Q: The target is a c-type cytochrome from Roseobacteraceae: MRRLTLTLLLLSAAGALTAQEAPSGKWLYTENCVDCHGEDAEGDDDAAPDIRGANRSALDRALPGFDQMPEFDFTEDEIRALQAYLKDLENA

The starting design is an 88-residue minibinder: LDPEAVLKSGLSPARKHHIFVYGLMVIAQAVKKLKREGSPGSLAEAAFLIKEFEKLVKEIRKVIKKMPEKYQKRFELVVKRQSRKIRQ

Predicted starting complex, target first:
């Protein structure tokens, strides 16, 4: 029984190492936003707006998708991480 | 998405690039979702979409050579990032 319990704990720990933390706001931006919004979220002429310092309300309107802005299914923690990164870019 | 038609449109280069990025991104998101579902039907559809993605990249590369160099460089970064996503 104890060796079986230990094996189950090790498998659970391995699973936790692979899945549990929200990614950084910088990583989320780089993976999902940079291709359109630019390296520093500065926008791209008439194609994509400058989104540095975007507030939560702006993200809540944009992330479900509109026009040629795709939908992004982010968790609450991911949205907060993204917003913090965009705020940091505004203050840089 | 017809890359030649986009190139010949009156849109700004930024708008043309955005359309190319949007097209690839939507396919990559669909592939990722289908792979997460994991059924034989979903995996077959993902494989089809991966082939469509690769065809679209080749077609965009042909036309993007006629656009400013910054968009050619940016597009290759897009391809690298989106290709990684569809292989995950």

How does it sit?

A: Structures and changes in binding are all predictions here, not measurements. The binder's helix 2 lies across the target's Asp35, Cys36 and two loops. Binder Arg15 rests on target Asp46 and Ala47, while His18, Tyr22, Met25 and Gln29 follow the target stretch from Gln68 to Phe72. From helix 4, binder Arg74, Arg81 and Arg84 form salt bridges with target Asp44, Asp35 and Glu31, respectively.

Q: Each step alters the incumbent, the best binder so far. What do the substitutions Ala14Val, Met25Phe, Arg74Val and Arg84Ile do?

A: Ala14 grazes the target's Asp44–Ala47 loop, Met25 lies against target Pro70 and Phe72, and both arginines make salt bridges. The set is predicted to impair binding severely, leaving no reliable pose. Losing charge pairs on an acidic surface is a plausible cause.

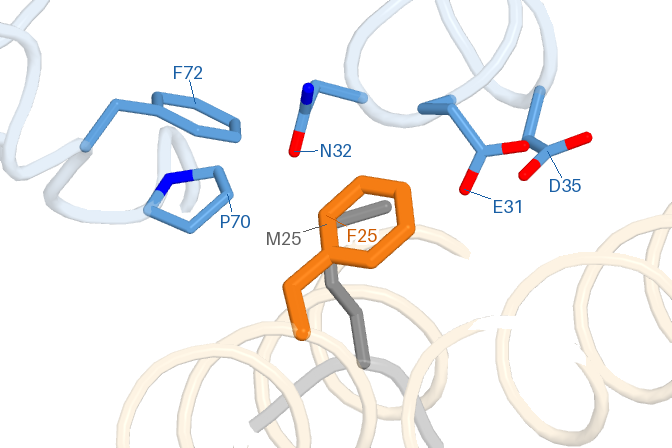
Met25Phe near target Pro70 and Phe72, with the old side chain gray, the new one orange and target residues blue. Each close-up shows one of several predicted models, with close polar atoms joined by dashes; the text goes by what most predictions agree on, which may be fewer bonds.

Q: What about His18Ala, Met25Arg, Gln29Lys and Arg84Lys?

A: His18 touches target Cys36, Ala47 and Gln68. Met25 covers the target's Pro70 and Phe72, Gln29 hydrogen-bonds to its Glu71 backbone, and Arg84 pairs with its Glu31. Predicted binding falls sharply, and the placement becomes uncertain. Alanine may leave a cavity, while arginine brings charge to a nonpolar patch.

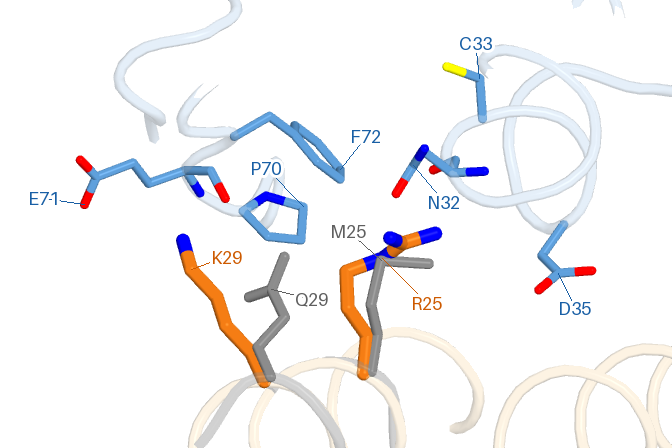
Met25Arg and Gln29Lys, overlaid on the incumbent's pose, near target Pro70, Glu71 and Phe72.

Q: And His17Gln, Gln29Asn, Val78Phe and Lys85Met?

A: His17 brushes target Asp35 and Val78 rests on it; Gln29 and Lys85 bond to the backbone of target Glu71 and Glu31. These are predicted to impair binding. Asn29 keeps its bond and reaches target Phe72, Phe78 stays on Asp35, and Met85 touches target Trp27 and Glu31 without the hydrogen bond. Binder Val21 also loses target Asp35 and Cys36, so the losses may outweigh the new contacts.

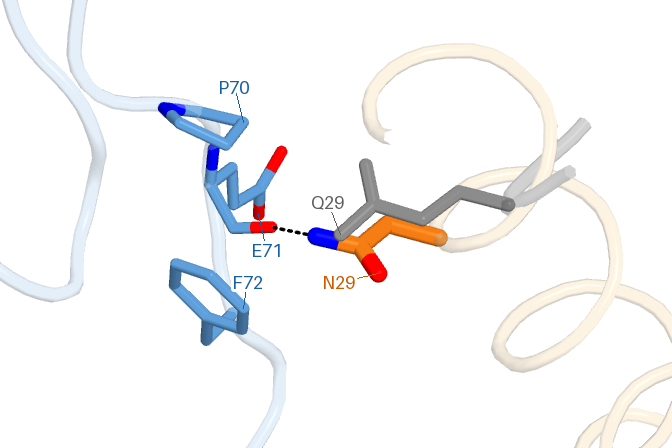
Gln29Asn beside target Pro70, Glu71 and Phe72.

Q: How do Ala14Ser, Met25Glu, Gln29Glu and Tyr71Trp fare?

A: Ala14 and Tyr71 skim target Asp44 and Asp45, while Met25 and Gln29 hold the target's Pro70–Phe72 stretch. A large loss of binding is predicted, with no dependable pose. The new glutamates may be repelled by the acidic target.

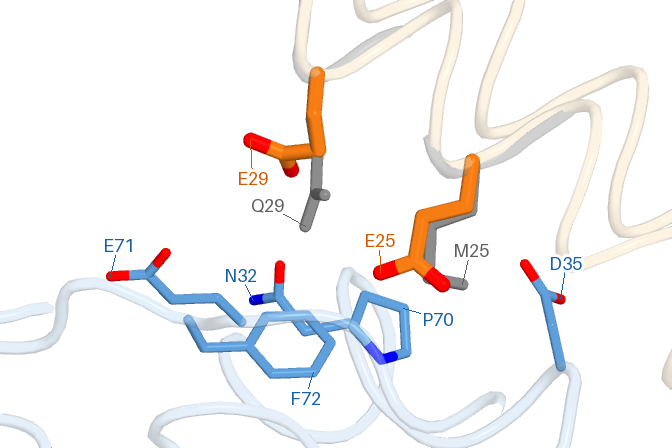
Met25Glu and Gln29Glu, overlaid on the incumbent's pose, near target Asp35, Pro70, Glu71 and Phe72.

Q: What does Arg15Thr do alone?

A: Arg15 lies along target Asp46 and Ala47. Replacing it is predicted to impair binding. Threonine hydrogen-bonds to Asp46 but gives up the packing, suggesting that a small polar group cannot replace arginine's reach and charge.

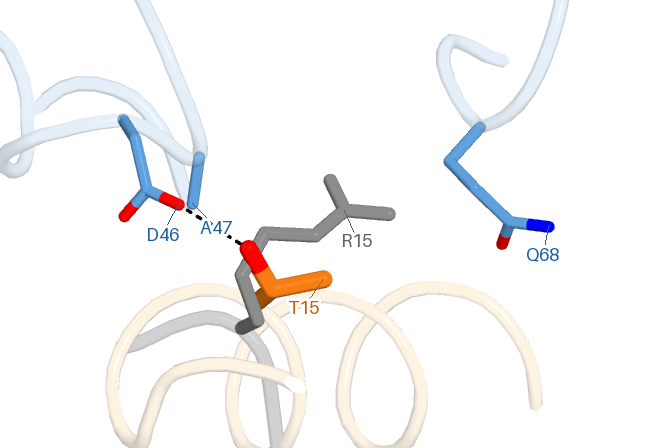
Arg15Thr beside target Asp46, Ala47 and Gln68.

Q: What of Arg15Met, Gln29Met, Arg74His and Arg81Gln?

A: The arginines meet target Asp46, Asp44 and Asp35, respectively, and Gln29 bonds to target Glu71. Together the substitutions are predicted to impair binding greatly, and no convincing pose remains. Stripping so much positive charge probably contributes.

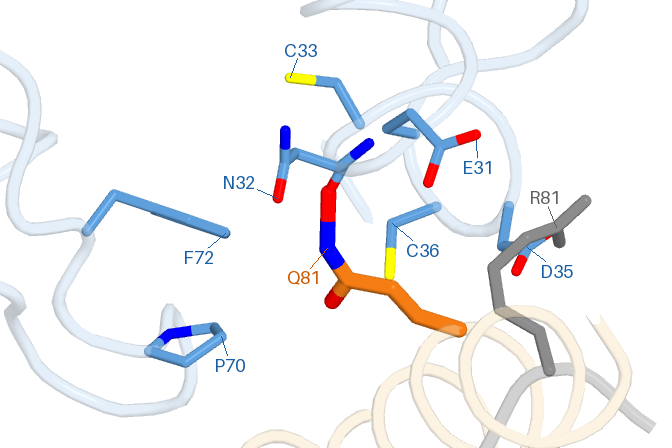
Arg81Gln near target Glu31, Asp35 and Cys36.

Q: Next come Ile19Tyr and Val26Lys.

A: Ile19 only just reaches target Gln68, and Val26 has no lasting target contact. The pair is predicted to improve binding and becomes the incumbent. Tyr19 packs against Gln68, while Lys26 grazes target Pro70. The ring may add useful surface and the lysine helpful charge, but their shares cannot be separated.

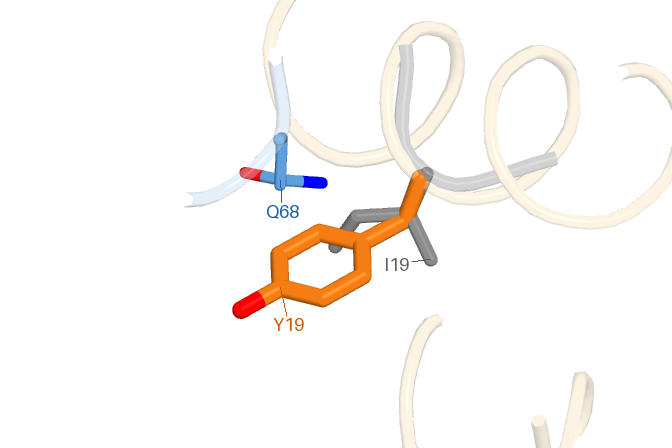
Ile19Tyr beside target Gln68.

Q: And Val21Ile?

A: Val21 sits on target Asp35 and Cys36. Isoleucine is predicted to improve binding and is carried forward. It touches the same residues, its extra carbon perhaps filling the space better. Binder Arg15 gains a salt bridge to target Asp46, and binder His18 trades target Gln68 for packing and a hydrogen bond with Asp44.

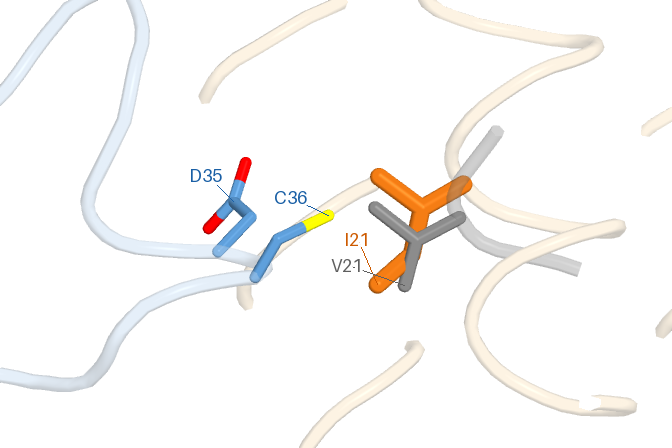
Val21Ile beside target Asp35 and Cys36.

Q: What happens with Tyr22Glu and Arg81Ser?

A: Tyr22 covers target Gln68 and Pro70. Arg81 bonds to the target's Thr30 backbone, lies along Glu31 and Val34, and pairs with Asp35. The pair is predicted to impair binding heavily, with no settled pose. Each helix presumably loses an anchor as the binder turns more negative.

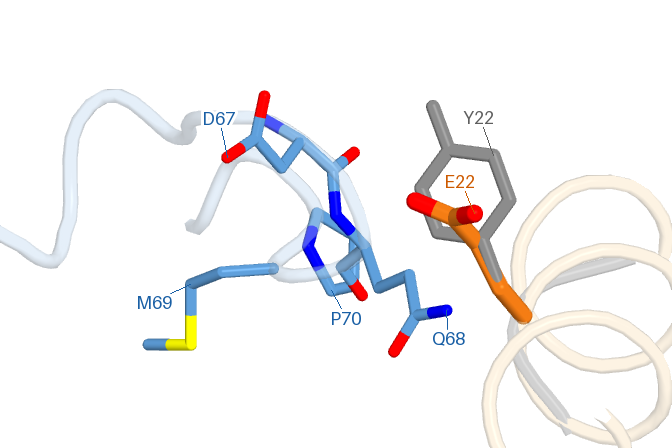
Tyr22Glu, overlaid on the incumbent's pose, near target Gln68, Met69 and Pro70.

Q: How about Asp2Glu, His17Met, His18Phe and Tyr19Ile?

A: Asp2 and His17 make no steady target contact. His18 nestles against target Cys36, Ala47 and Ala48 and bonds to Asp44; Tyr19 rests on target Gln68. Binding is predicted to suffer badly, and the pose is unresolved. Phenylalanine cannot make histidine's hydrogen bond, which may matter alongside the loss of Tyr19.

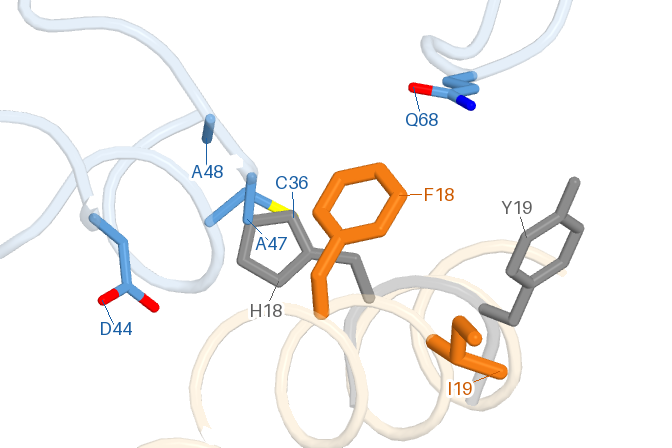
His18Phe and Tyr19Ile near target Cys36, Asp44, Ala47 and Gln68.

Q: And Ala14Tyr with Arg74Lys?

A: Ala14 skirts the target's Asp44–Ala47 loop, where Arg74 pairs with Asp44. The prediction is a steep drop in binding, without a trustworthy pose. Tyrosine may crowd the loop, or lysine may keep the charge but miss arginine's geometry.

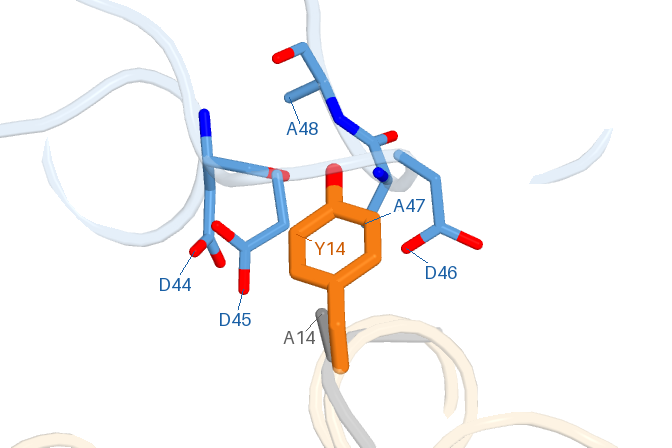
Ala14Tyr, overlaid on the incumbent's pose, near the target loop from Asp44 to Ala48.

Q: What do Arg15Glu and Arg84Phe bring?

A: These arginines form salt bridges with target Asp46 and Glu31. The substitutions are predicted to impair binding strongly. Glu15 scarcely reaches Asp46 and Ala47, and Phe84 has no stable contact. Both bridges vanish, and Glu15 probably repels the acidic loop.

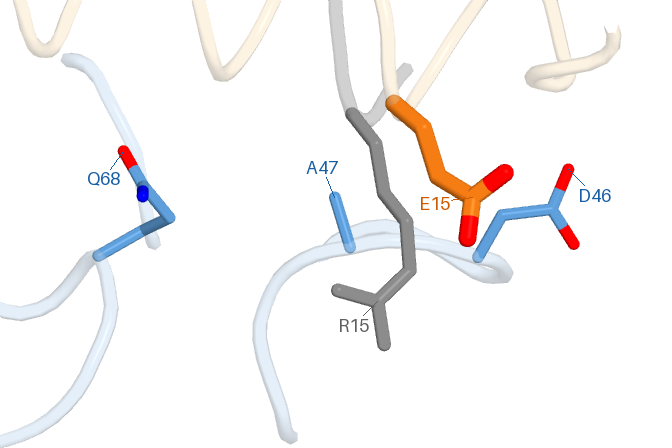
Arg15Glu beside target Asp46, Ala47 and Gln68.

Q: Then Ile21Val and Arg74Asp?

A: Ile21 lies on target Asp35 and Cys36, and Arg74 pairs with target Asp44. Predicted binding is much weaker. Val21 keeps only Cys36, Asp74 makes no steady contact, and binder His18 stops packing on Asp44. Charge reversal likely compounds the return to valine.

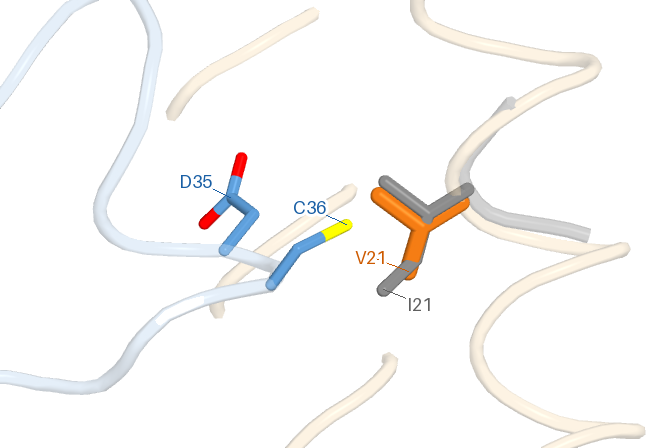
Ile21Val beside target Asp35 and Cys36.

Q: What about His17Leu, Gly23Ile, Val31Ile and Ser83Glu?

A: None of these binder positions holds a steady target contact. The set is predicted to improve binding and becomes the incumbent. The new side chains also stay off the target, but binder Tyr22 gains target Met69, and binder Arg74 bonds to the target's Asp35 backbone. Replacing a flexible glycine might steady helix 2, though no single substitution can be credited.

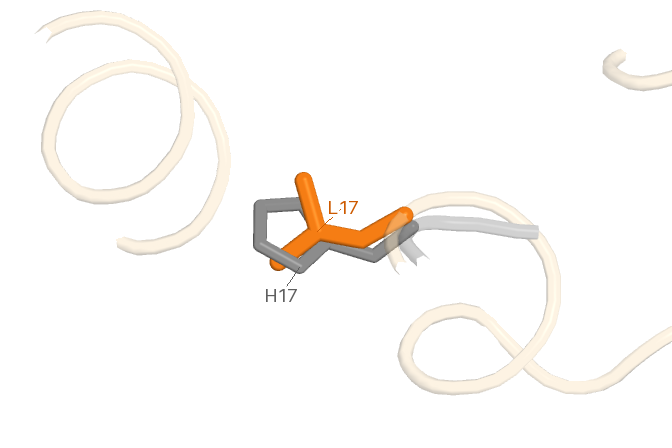
His17Leu, with no target residue close enough to draw.

Q: And Ala14Arg, Ile21Thr, Arg74Ser and Lys85Asp?

A: Ala14 borders the target's Asp44 loop, Ile21 covers its Asp35 and Cys36, Arg74 links its Asp35 and Asp44, and Lys85 holds its Glu31. These are predicted to impair binding drastically, leaving no clear pose. Lost packing, a lost salt bridge and an acid facing Glu31 could all contribute.

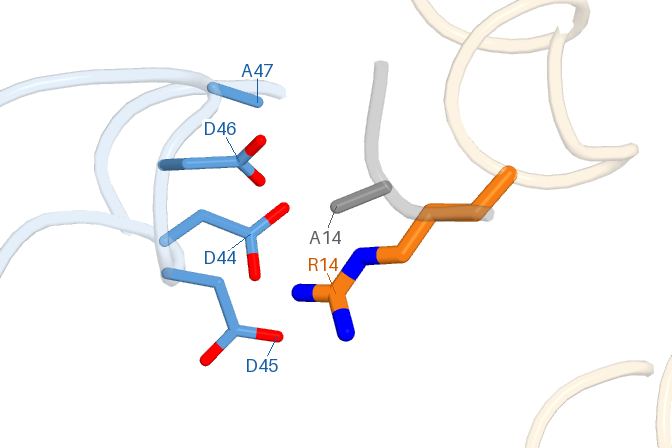
Ala14Arg, overlaid on the incumbent's pose, near target Asp44 through Ala47.

Q: What does Pro3Val do?

A: Pro3, in helix 1, has no regular contact with the target. Valine is predicted to impair binding severely, and the pose becomes uncertain. The contacts do not explain this.

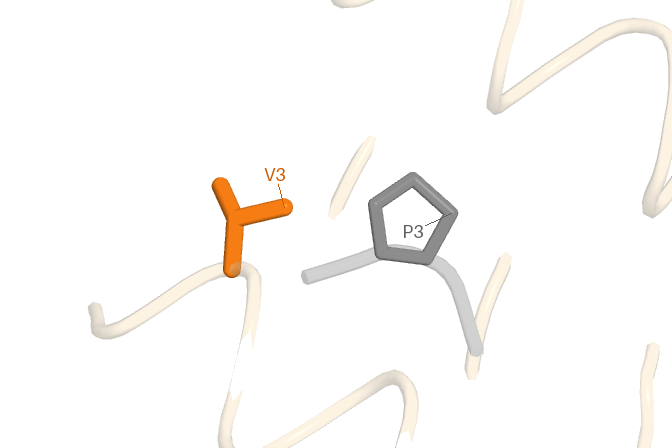
Pro3Val, overlaid on the incumbent's pose, with no target residue close enough to draw.

Q: And Val78Asp?

A: Val78 rests against target Asp35. A large decline in binding is predicted, with no firm placement. Setting one carboxylate against another is the likely cause.

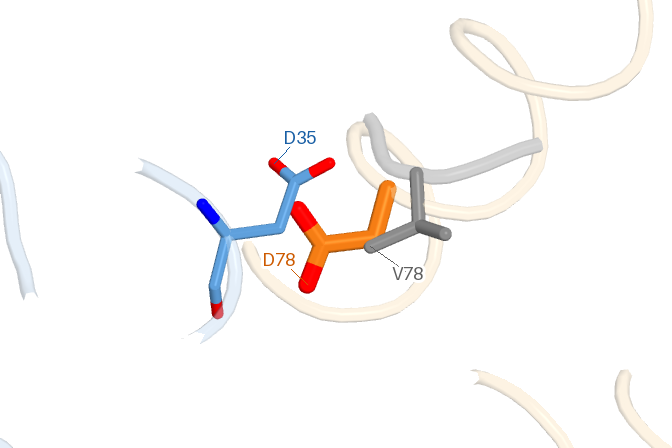
Val78Asp, overlaid on the incumbent's pose, beside target Asp35.

Q: What about Arg81Trp?

A: Arg81 bonds to the target's Thr30 backbone, lies along Glu31 and pairs with Asp35. This substitution is predicted to impair binding greatly, and no credible pose emerges. A bulky neutral ring cannot form the salt bridge and may not fit.

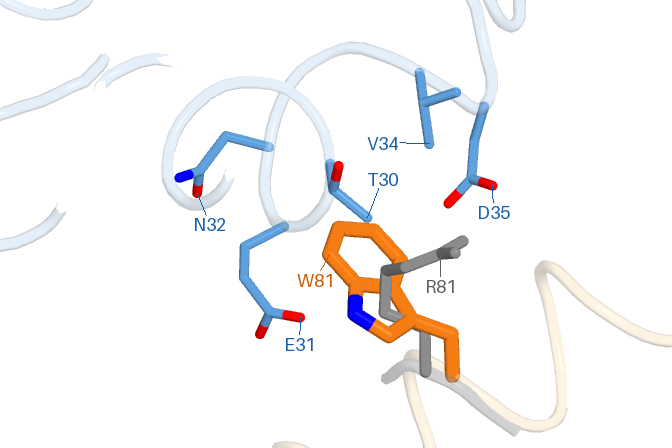
Arg81Trp, overlaid on the incumbent's pose, near target Thr30, Glu31, Val34 and Asp35.

Q: Which design comes out best?

A: The one carrying His17Leu, Ile19Tyr, Val21Ile, Gly23Ile, Val26Lys, Val31Ile and Ser83Glu. It is predicted to bind far better than the start, with a confidently modelled interface.

Its sequence is: LDPEAVLKSGLSPARKLHYFIYILMKIAQAIKKLKREGSPGSLAEAAFLIKEFEKLVKEIRKVIKKMPEKYQKRFELVVKRQERKIRQ

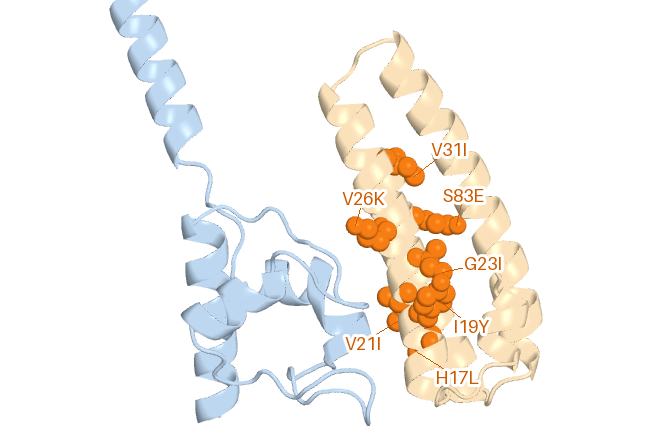
The final complex, with the target pale blue, the binder pale orange and side chains that differ from the start as orange spheres.

Q: What does this target want from a binder?

A: The predictions favor positive side chains facing its acids: binder Arg15 at target Asp46, Arg74 at Asp44, Arg81 at Asp35, and Arg84 and Lys85 at Glu31. The evidence is most direct for Arg15 and Arg81, each replaced alone.

They also favor close packing, with binder Ile21 on target Asp35 and Cys36, an uncharged Val78 on Asp35, and Tyr19, Tyr22 and Met25 along the target's Gln68–Phe72 stretch. Binder His18 and Gln29 add hydrogen bonds to target Asp44 and Glu71. Of these positions, only 21 and 78 are changed in isolation.

They disfavor acids on the binding face, removal of the arginines and, more tentatively, anything larger than alanine at binder position 14. Positions off the interface need care too, since replacing binder Pro3 with valine brings a large predicted loss.